Point mutations in an antibody Fv designed against a molybdopterin synthase sulfur carrier subunit

The target is the molybdopterin synthase sulfur carrier subunit from Hypocreomycetidae: MSATAASTGQCTVLYFAAASSYTGRESETFPAPVPLAQLLAAVERRHPGIRARVLDSCLVTVNLDYVDVPQPGIDDAGVVIQAADEVAIIPPVSSG

The starting Fv has these heavy and light variable domains: VH: EVTLKESGPALVKPTQTLTLTCTFSGFSLTDKGIEVGWIRQPPGKALEWLANIAYDDKEAYNPSLKNRLTISKDTSKNQVVLTMTNMDPVDTATYYCARGVDFAFDVWGQGTMVTVSS VL: DIQMTQSPSSLSASVGDRVTITCLASEDIYWVLAWYQQKPGKAPKLLIYAATVLQSGVPSRFSGSGSGTDYTLTISSLQPEDFATYYCQQNYSDIRTFGGGTKVEIK

Predicted complex (target, then binder):
């Protein structure tokens, strides 16, 4: 509703498994509201290489509900992440 | 209300160093996800990005001008400073500072015209 | 760096026309694209961010679409105040780049 580029709100990204190992963090905050595609691009900017290494193969939840991960040429920019939302990055579990 | 204002000389001689100051209010450059950037526009020409400085001290520079640009911030004064060395008449342009977030430059200063001439 | 090829460089249109401006990125930018409007003697004004999201206060006749490398700004019914130059800009890379601009003139 209001201008959100100056964002007074924050969302939280939770990193699990390989995502936590790659980033060296369990969580991180980002300005919100933001479309999911742009949030993932912001994660990539702060953690170079994470898209190919982690995000391309991960599942994503928003407040514990699985959401479609936006793909170029197929989907739109995804759900809009609101202030105080929690976005979990859940890579596949390996047998090792 | 978020505002930014550019200040600096209107006229610079070739080879001199240009120093521009962006003074802003209504936000802090310590706010997460916030950046300040500099963009220039020669008369009648397209916008050209110059440099950004972020809340976490990350700096980024236009690689075609990297040797000539330095960006710094003074968060206590709400200022960002751009320094550009070895000015040339082709650098004549309007220089803007603008607030950036991860998504776009959402608030711009009015711009300041800098003429580089003997 | 990521090159942004904007087309057309100029166009002439009448009030009420549907106007389409395109921006092609040299590589995927994952919707991290903004559109700006600039009137003569004024600073640019943000219209759209994240490729599709209208900035507050921007009329609904403006819309953004696209994905991957191909992005479009559409003005559904051109108004007299829309005659301006429009720029796209990617913010996916740390090295931000603008398109060359599209001047929209009254026919």

The target site comprises a helical face (A37, Q38, A41, A42, E44, R45, R46), a neighboring strand (E28 to A32), the loop between them (P33 to P35) and outlying residues such as R25 and P72. Numbering is sequential along each chain, and antibody residues are labeled heavy or light. All structures and binding outcomes here are computational predictions, and none has been measured experimentally. Each mutant is made from and compared with the parent sequence, meaning the best design up to that point.

Mutant 1 carries light Y92R, in CDR-L3. The starting Fv cannot be placed reliably on the target, so the tyrosine has no assignable contacts. The mutant underperforms the parent sequence in silico and is set aside. Its placement is also uncertain, leaving no structural explanation for the result.

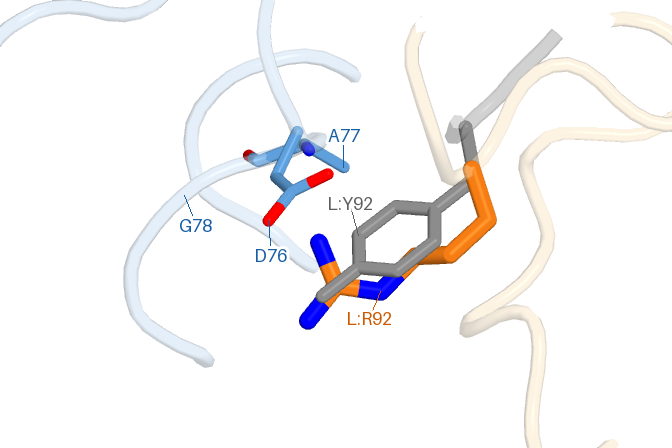
Light Y92R is shown near target D76, A77 and G78, with the old binder laid onto the new pose, the old side chain gray, the new one orange and target residues blue. Here and below, any dashes link polar atoms that lie close in one sampled model; the text counts only contacts that most of the models share.

Mutant 2 carries heavy K32E, which reverses the charge of a CDR-H1 residue whose contacts are likewise undefined. It outperforms the parent sequence in silico by a wide margin and replaces it. The complex now has a defined arrangement, in which the glutamate forms a salt bridge with target R25 and hydrogen bonds to the side chain and backbone of target T29. It also rests against target E28 despite their like charges. These polar bonds probably anchor the loop where a lysine would be repelled by the arginine.

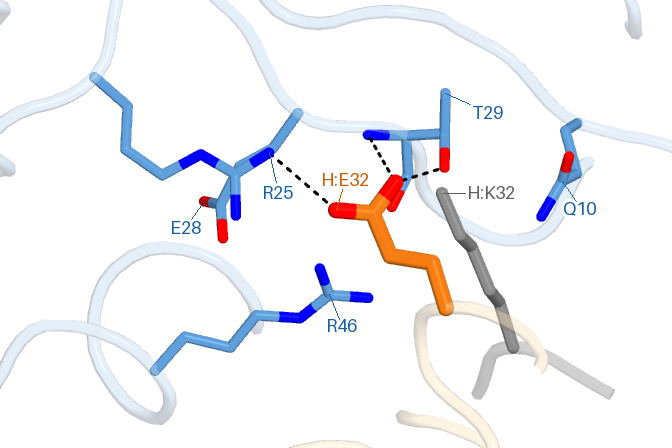
Heavy K32E is shown with target Q10, R25, E28, T29 and R46.

Mutant 3, heavy E32H, replaces the glutamate that engages target R25, E28 and T29. In silico it underperforms, so the glutamate stays. The histidine hydrogen bonds to target R46 instead, and light D94 gains a salt bridge with target R45. These additions apparently do not make up for the carboxylate's charge pairing and its bonds to the strand.

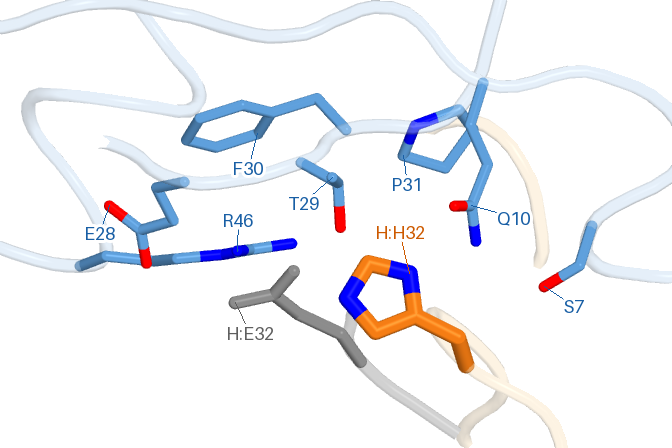
Heavy E32H is shown with nearby target residues, including E28, T29 and R46.

Mutant 4, heavy F103G, removes a CDR-H3 ring that lies against target P31, V34, Q38 and A42. This design underperforms in silico and is dropped. Glycine only grazes target Q38, heavy E32 loses its contacts with target R25 and E28, and heavy D102 leaves target A42. The light chain picks up contacts with target P35 and R45, but the ring seems to matter both for covering a largely nonpolar patch and for holding the heavy chain in position.

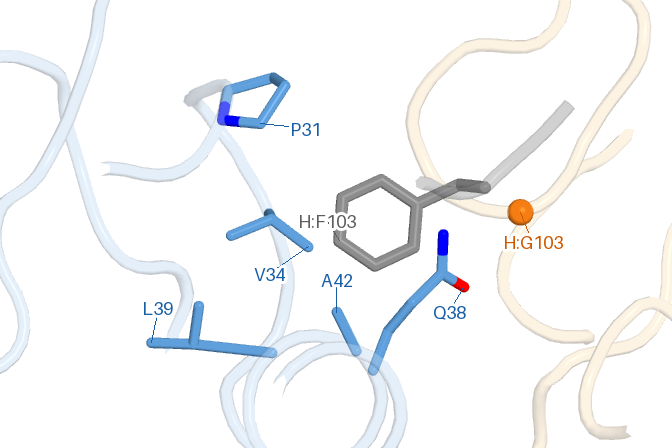
Heavy F103G is shown with target P31, V34, Q38, L39 and A42.

Mutant 5 carries light Y92W. In the parent sequence, the tyrosine contacts target A41 and E44 and hydrogen bonds to the latter. The mutant outperforms it in silico and is carried forward. Tryptophan gives up that bond but extends its packing to target R45, which its backbone also hydrogen bonds to. Light D94 gains a salt bridge with the same arginine, and light T52 a hydrogen bond to target Q38. Contacts are lost between heavy D102 and target R45, light Y30 and target R51, and light W31 and target D76. Broader coverage of the helix by the larger ring plausibly outweighs these losses.

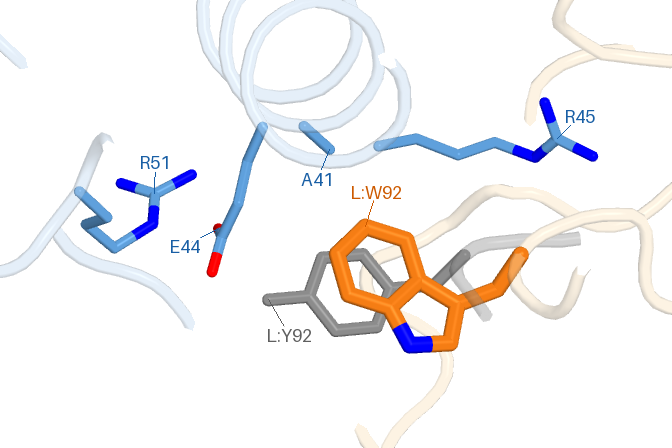
Light Y92W is shown with target A41, E44, R45 and R51.

Mutant 6, heavy E35K, alters a CDR-H1 glutamate that makes only marginal contact with target R45. It underperforms the parent sequence in silico and is not kept. The lysine puts a positive charge near that arginine, and repulsion is the likely cost, since charges interact even without close packing.

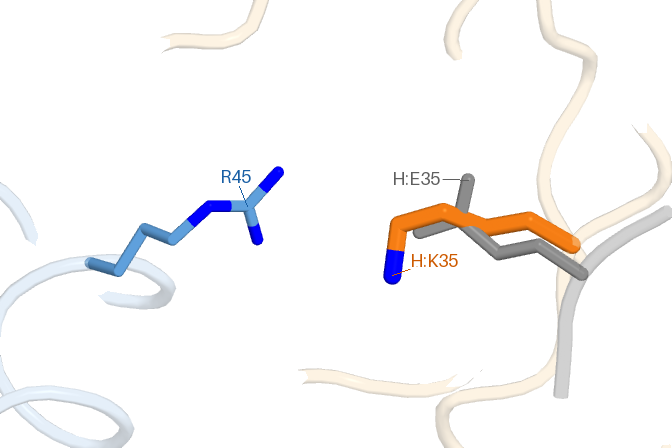
Heavy E35K is shown with target R45.

Mutant 7 carries light A50L, in CDR-L2, where the alanine sits against target Q38 and hydrogen bonds to it through its backbone. The mutant underperforms severely in silico, and alanine is retained. The Fv shifts on the target, leaving the leucine hardly in contact with target Q38. Heavy F103 now reaches target R45, while heavy E32 loses its hold on target E28 and T29. There is probably too little room for leucine, so that a local increase in bulk disturbs the other chain's contacts as well.

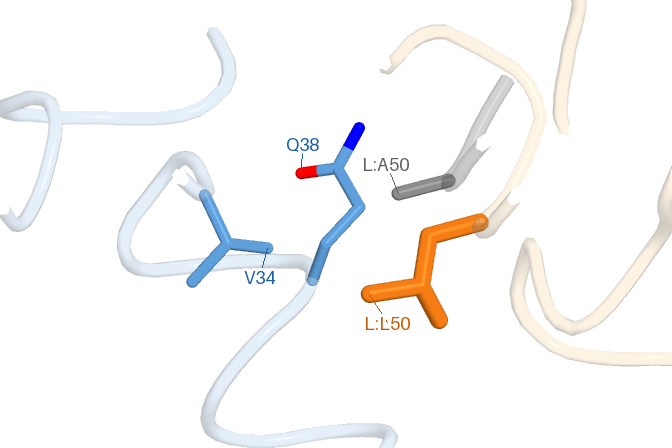
Light A50L is shown with target V34 and Q38.

Mutant 8, light N91Y, changes a CDR-L3 residue whose backbone hydrogen bonds to target R45. In silico it underperforms by a large margin and is discarded. No reliable arrangement of the complex remains. Tyrosine has the same backbone groups, so its bulk may crowd the interface or distort the loop, but there are no contacts to confirm this.

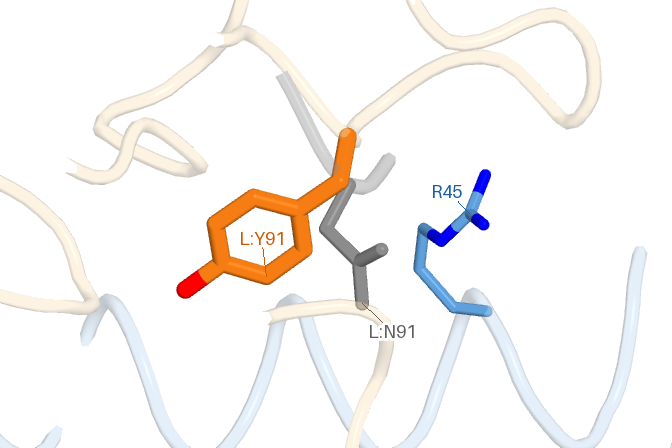
Light N91Y is shown with target R45.

Mutant 9, heavy F103Y, adds a hydroxyl to the ring that contacts target P31, V34, Q38 and A42. The parent sequence outperforms this mutant in silico and stands. Tyrosine still lies against target P31, V34 and A42 and gains a hydrogen bond to the backbone of target P31. However, target Q38 loses both the ring contact and its bond with light T52. Accommodating the hydroxyl may displace the ring, which, together with the glycine result, suggests a patch suited to a large, wholly nonpolar side chain.

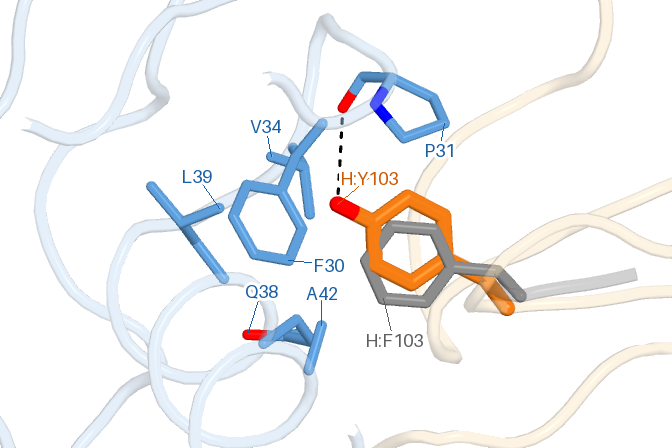
Heavy F103Y is shown with target F30, P31, V34, Q38, L39 and A42.

Mutant 10 carries light Y30I, at a CDR-L1 tyrosine resting on target P72. It greatly underperforms in silico, and the tyrosine is kept. The Fv can no longer be positioned with confidence, so contacts do not explain the result. One possibility is that a purely nonpolar, beta-branched residue fits this loop poorly.

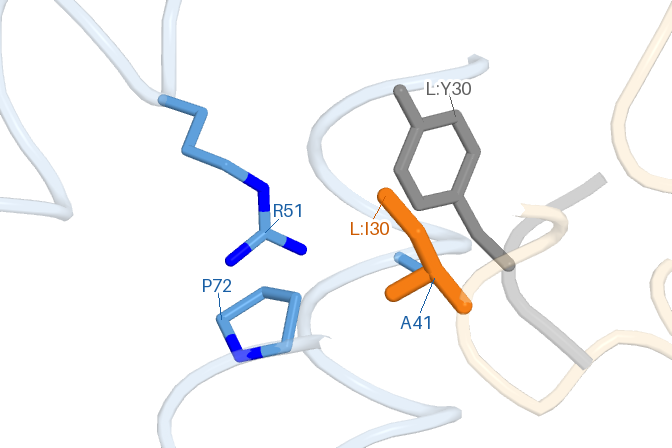
Light Y30I is shown with target A41, R51 and P72.

Mutant 11, light V32L, lengthens a CDR-L1 side chain that only just reaches target A41. It outperforms in silico and becomes the parent sequence. Leucine makes fuller contact with that alanine, and its extra carbon probably closes a small gap above the helix.

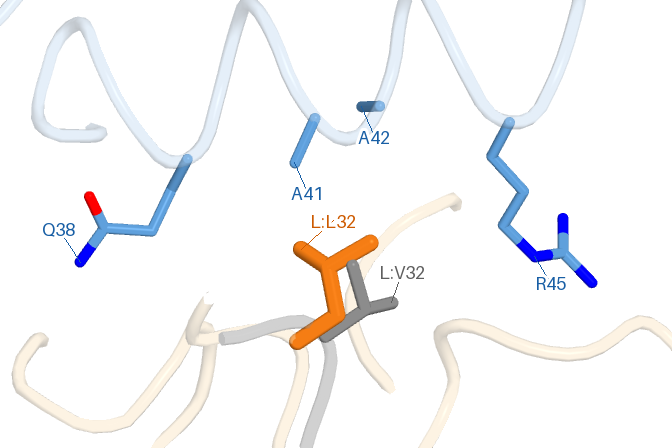
Light V32L is shown with target Q38, A41, A42 and R45.

Mutant 12 carries heavy V101N, at a CDR-H3 valine in contact with target P31. In silico the mutant outperforms the parent sequence, and the mutation is adopted. Asparagine lies against the same proline and makes no new bond to the target, so the contacts do not account for the gain.

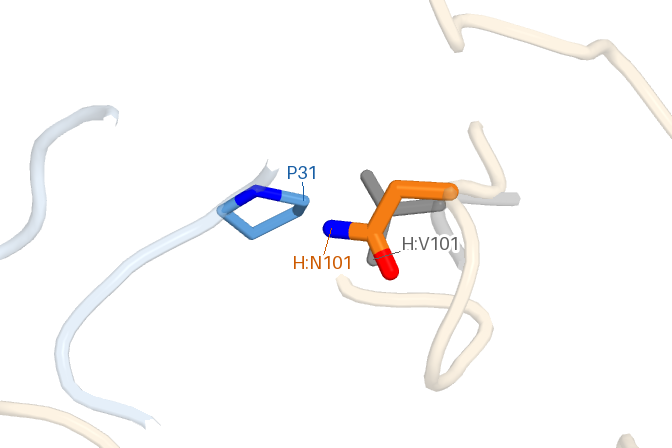
Heavy V101N is shown with target P31.

Mutant 13, light Y30R, again replaces the tyrosine on target P72. It performs on a par with the parent sequence in silico and is not adopted. Arginine exchanges the proline contact for a salt bridge with target E44, apparently an even trade.

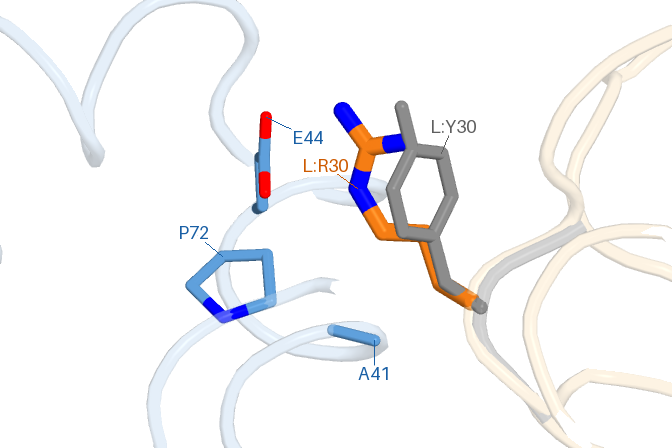
Light Y30R is shown with target A41, E44 and P72.

Mutant 14, light Y30D, substitutes an acid for that same tyrosine beside target P72. The in silico result is essentially unchanged, and the parent sequence stands. Aspartate touches target A41 and forms a salt bridge with target R51. Either charge thus seems able to find a partner here, an option isoleucine lacks. The isoleucine was tested before light V32L and heavy V101N were present, however, so the background may also contribute to the difference.

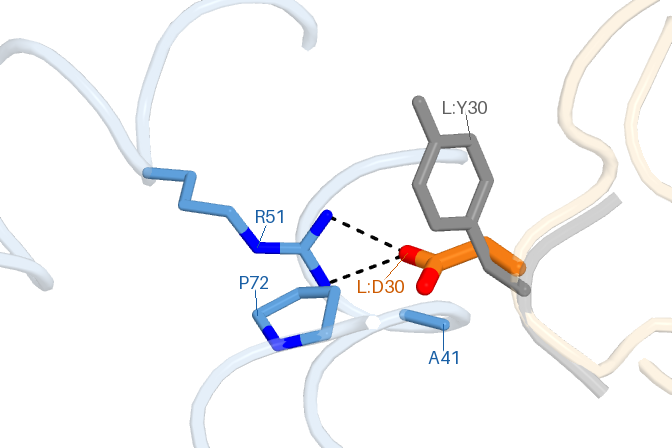
Light Y30D is shown with target A41, R51 and P72.

Mutant 15 carries light S93R, at a CDR-L3 serine whose backbone hydrogen bonds to target R45. It roughly matches the parent sequence in silico and is not carried forward. The new arginine only brushes target R45, and the bond is absent. That bond may be dispensable because neighboring residues of the loop also hold target R45.

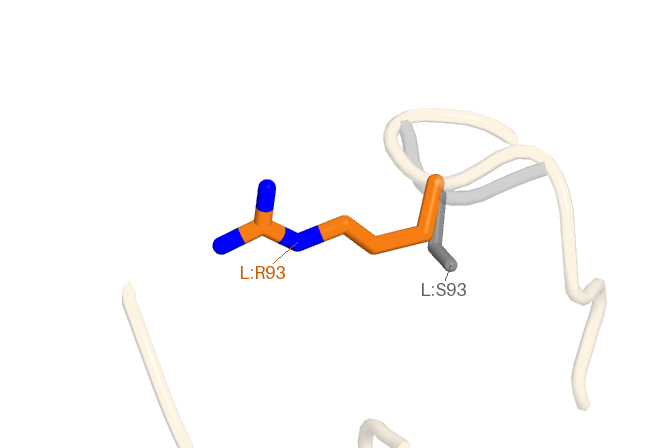
Light S93R is shown, with no target residue close enough to be drawn.

Mutant 16, light R96K, changes a CDR-L3 arginine that lies near the like charge of target R45. Mutant and parent sequence perform comparably in silico, so the arginine remains. Lysine keeps a positive charge near target R45, which may explain why little changes, although heavy D102 gains a salt bridge with that target residue.

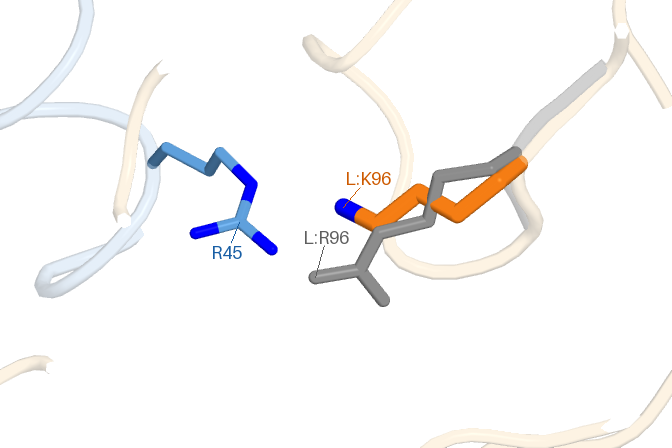
Light R96K is shown with target R45.

The best design overall combines heavy K32E+V101N with light V32L+Y92W: VH: EVTLKESGPALVKPTQTLTLTCTFSGFSLTDEGIEVGWIRQPPGKALEWLANIAYDDKEAYNPSLKNRLTISKDTSKNQVVLTMTNMDPVDTATYYCARGNDFAFDVWGQGTMVTVSS VL: DIQMTQSPSSLSASVGDRVTITCLASEDIYWLLAWYQQKPGKAPKLLIYAATVLQSGVPSRFSGSGSGTDYTLTISSLQPEDFATYYCQQNWSDIRTFGGGTKVEIK

It far outperforms the starting Fv in silico, and its interface is predicted with confidence.

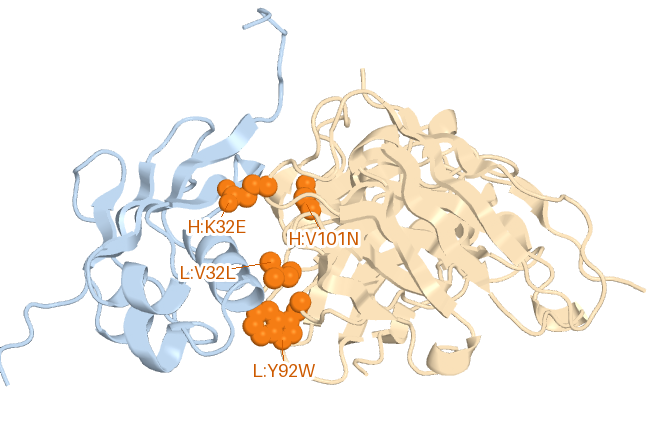
The whole final complex is shown with the target pale blue, the binder pale orange and the side chains that differ from the start as orange spheres.

On the heavy chain, the predictions favor a glutamate at position 32 to engage target R25 and T29, and a phenylalanine at 103 to cover target P31, V34, Q38 and A42. Asparagine is preferred to valine at heavy 101, for reasons that remain unclear. On the light chain, they favor close coverage of the target helix, with tryptophan at 92, leucine at 32 and a small alanine at 50. Target R45 is held by the backbone of light N91 to S93 and by a salt bridge from light D94. The modelled interface also includes heavy D102 paired with target R46, light W31 against target A37, Q38 and P72, and light Y49 and V53 at target P33 and P35, although these positions and light D94 are untested by mutation.

The predictions most strongly disfavor added bulk at light 50 (leucine) or light 91 (tyrosine), and isoleucine at light 30, a position that accepts either charge in a later parent sequence. They also disfavor lysine or histidine at heavy 32, lysine at heavy 35, and glycine or tyrosine at heavy 103. A new hydrogen bond or salt bridge is not by itself enough to improve predicted binding, particularly when it comes at the expense of the acidic anchor on the strand or the nonpolar packing beside it.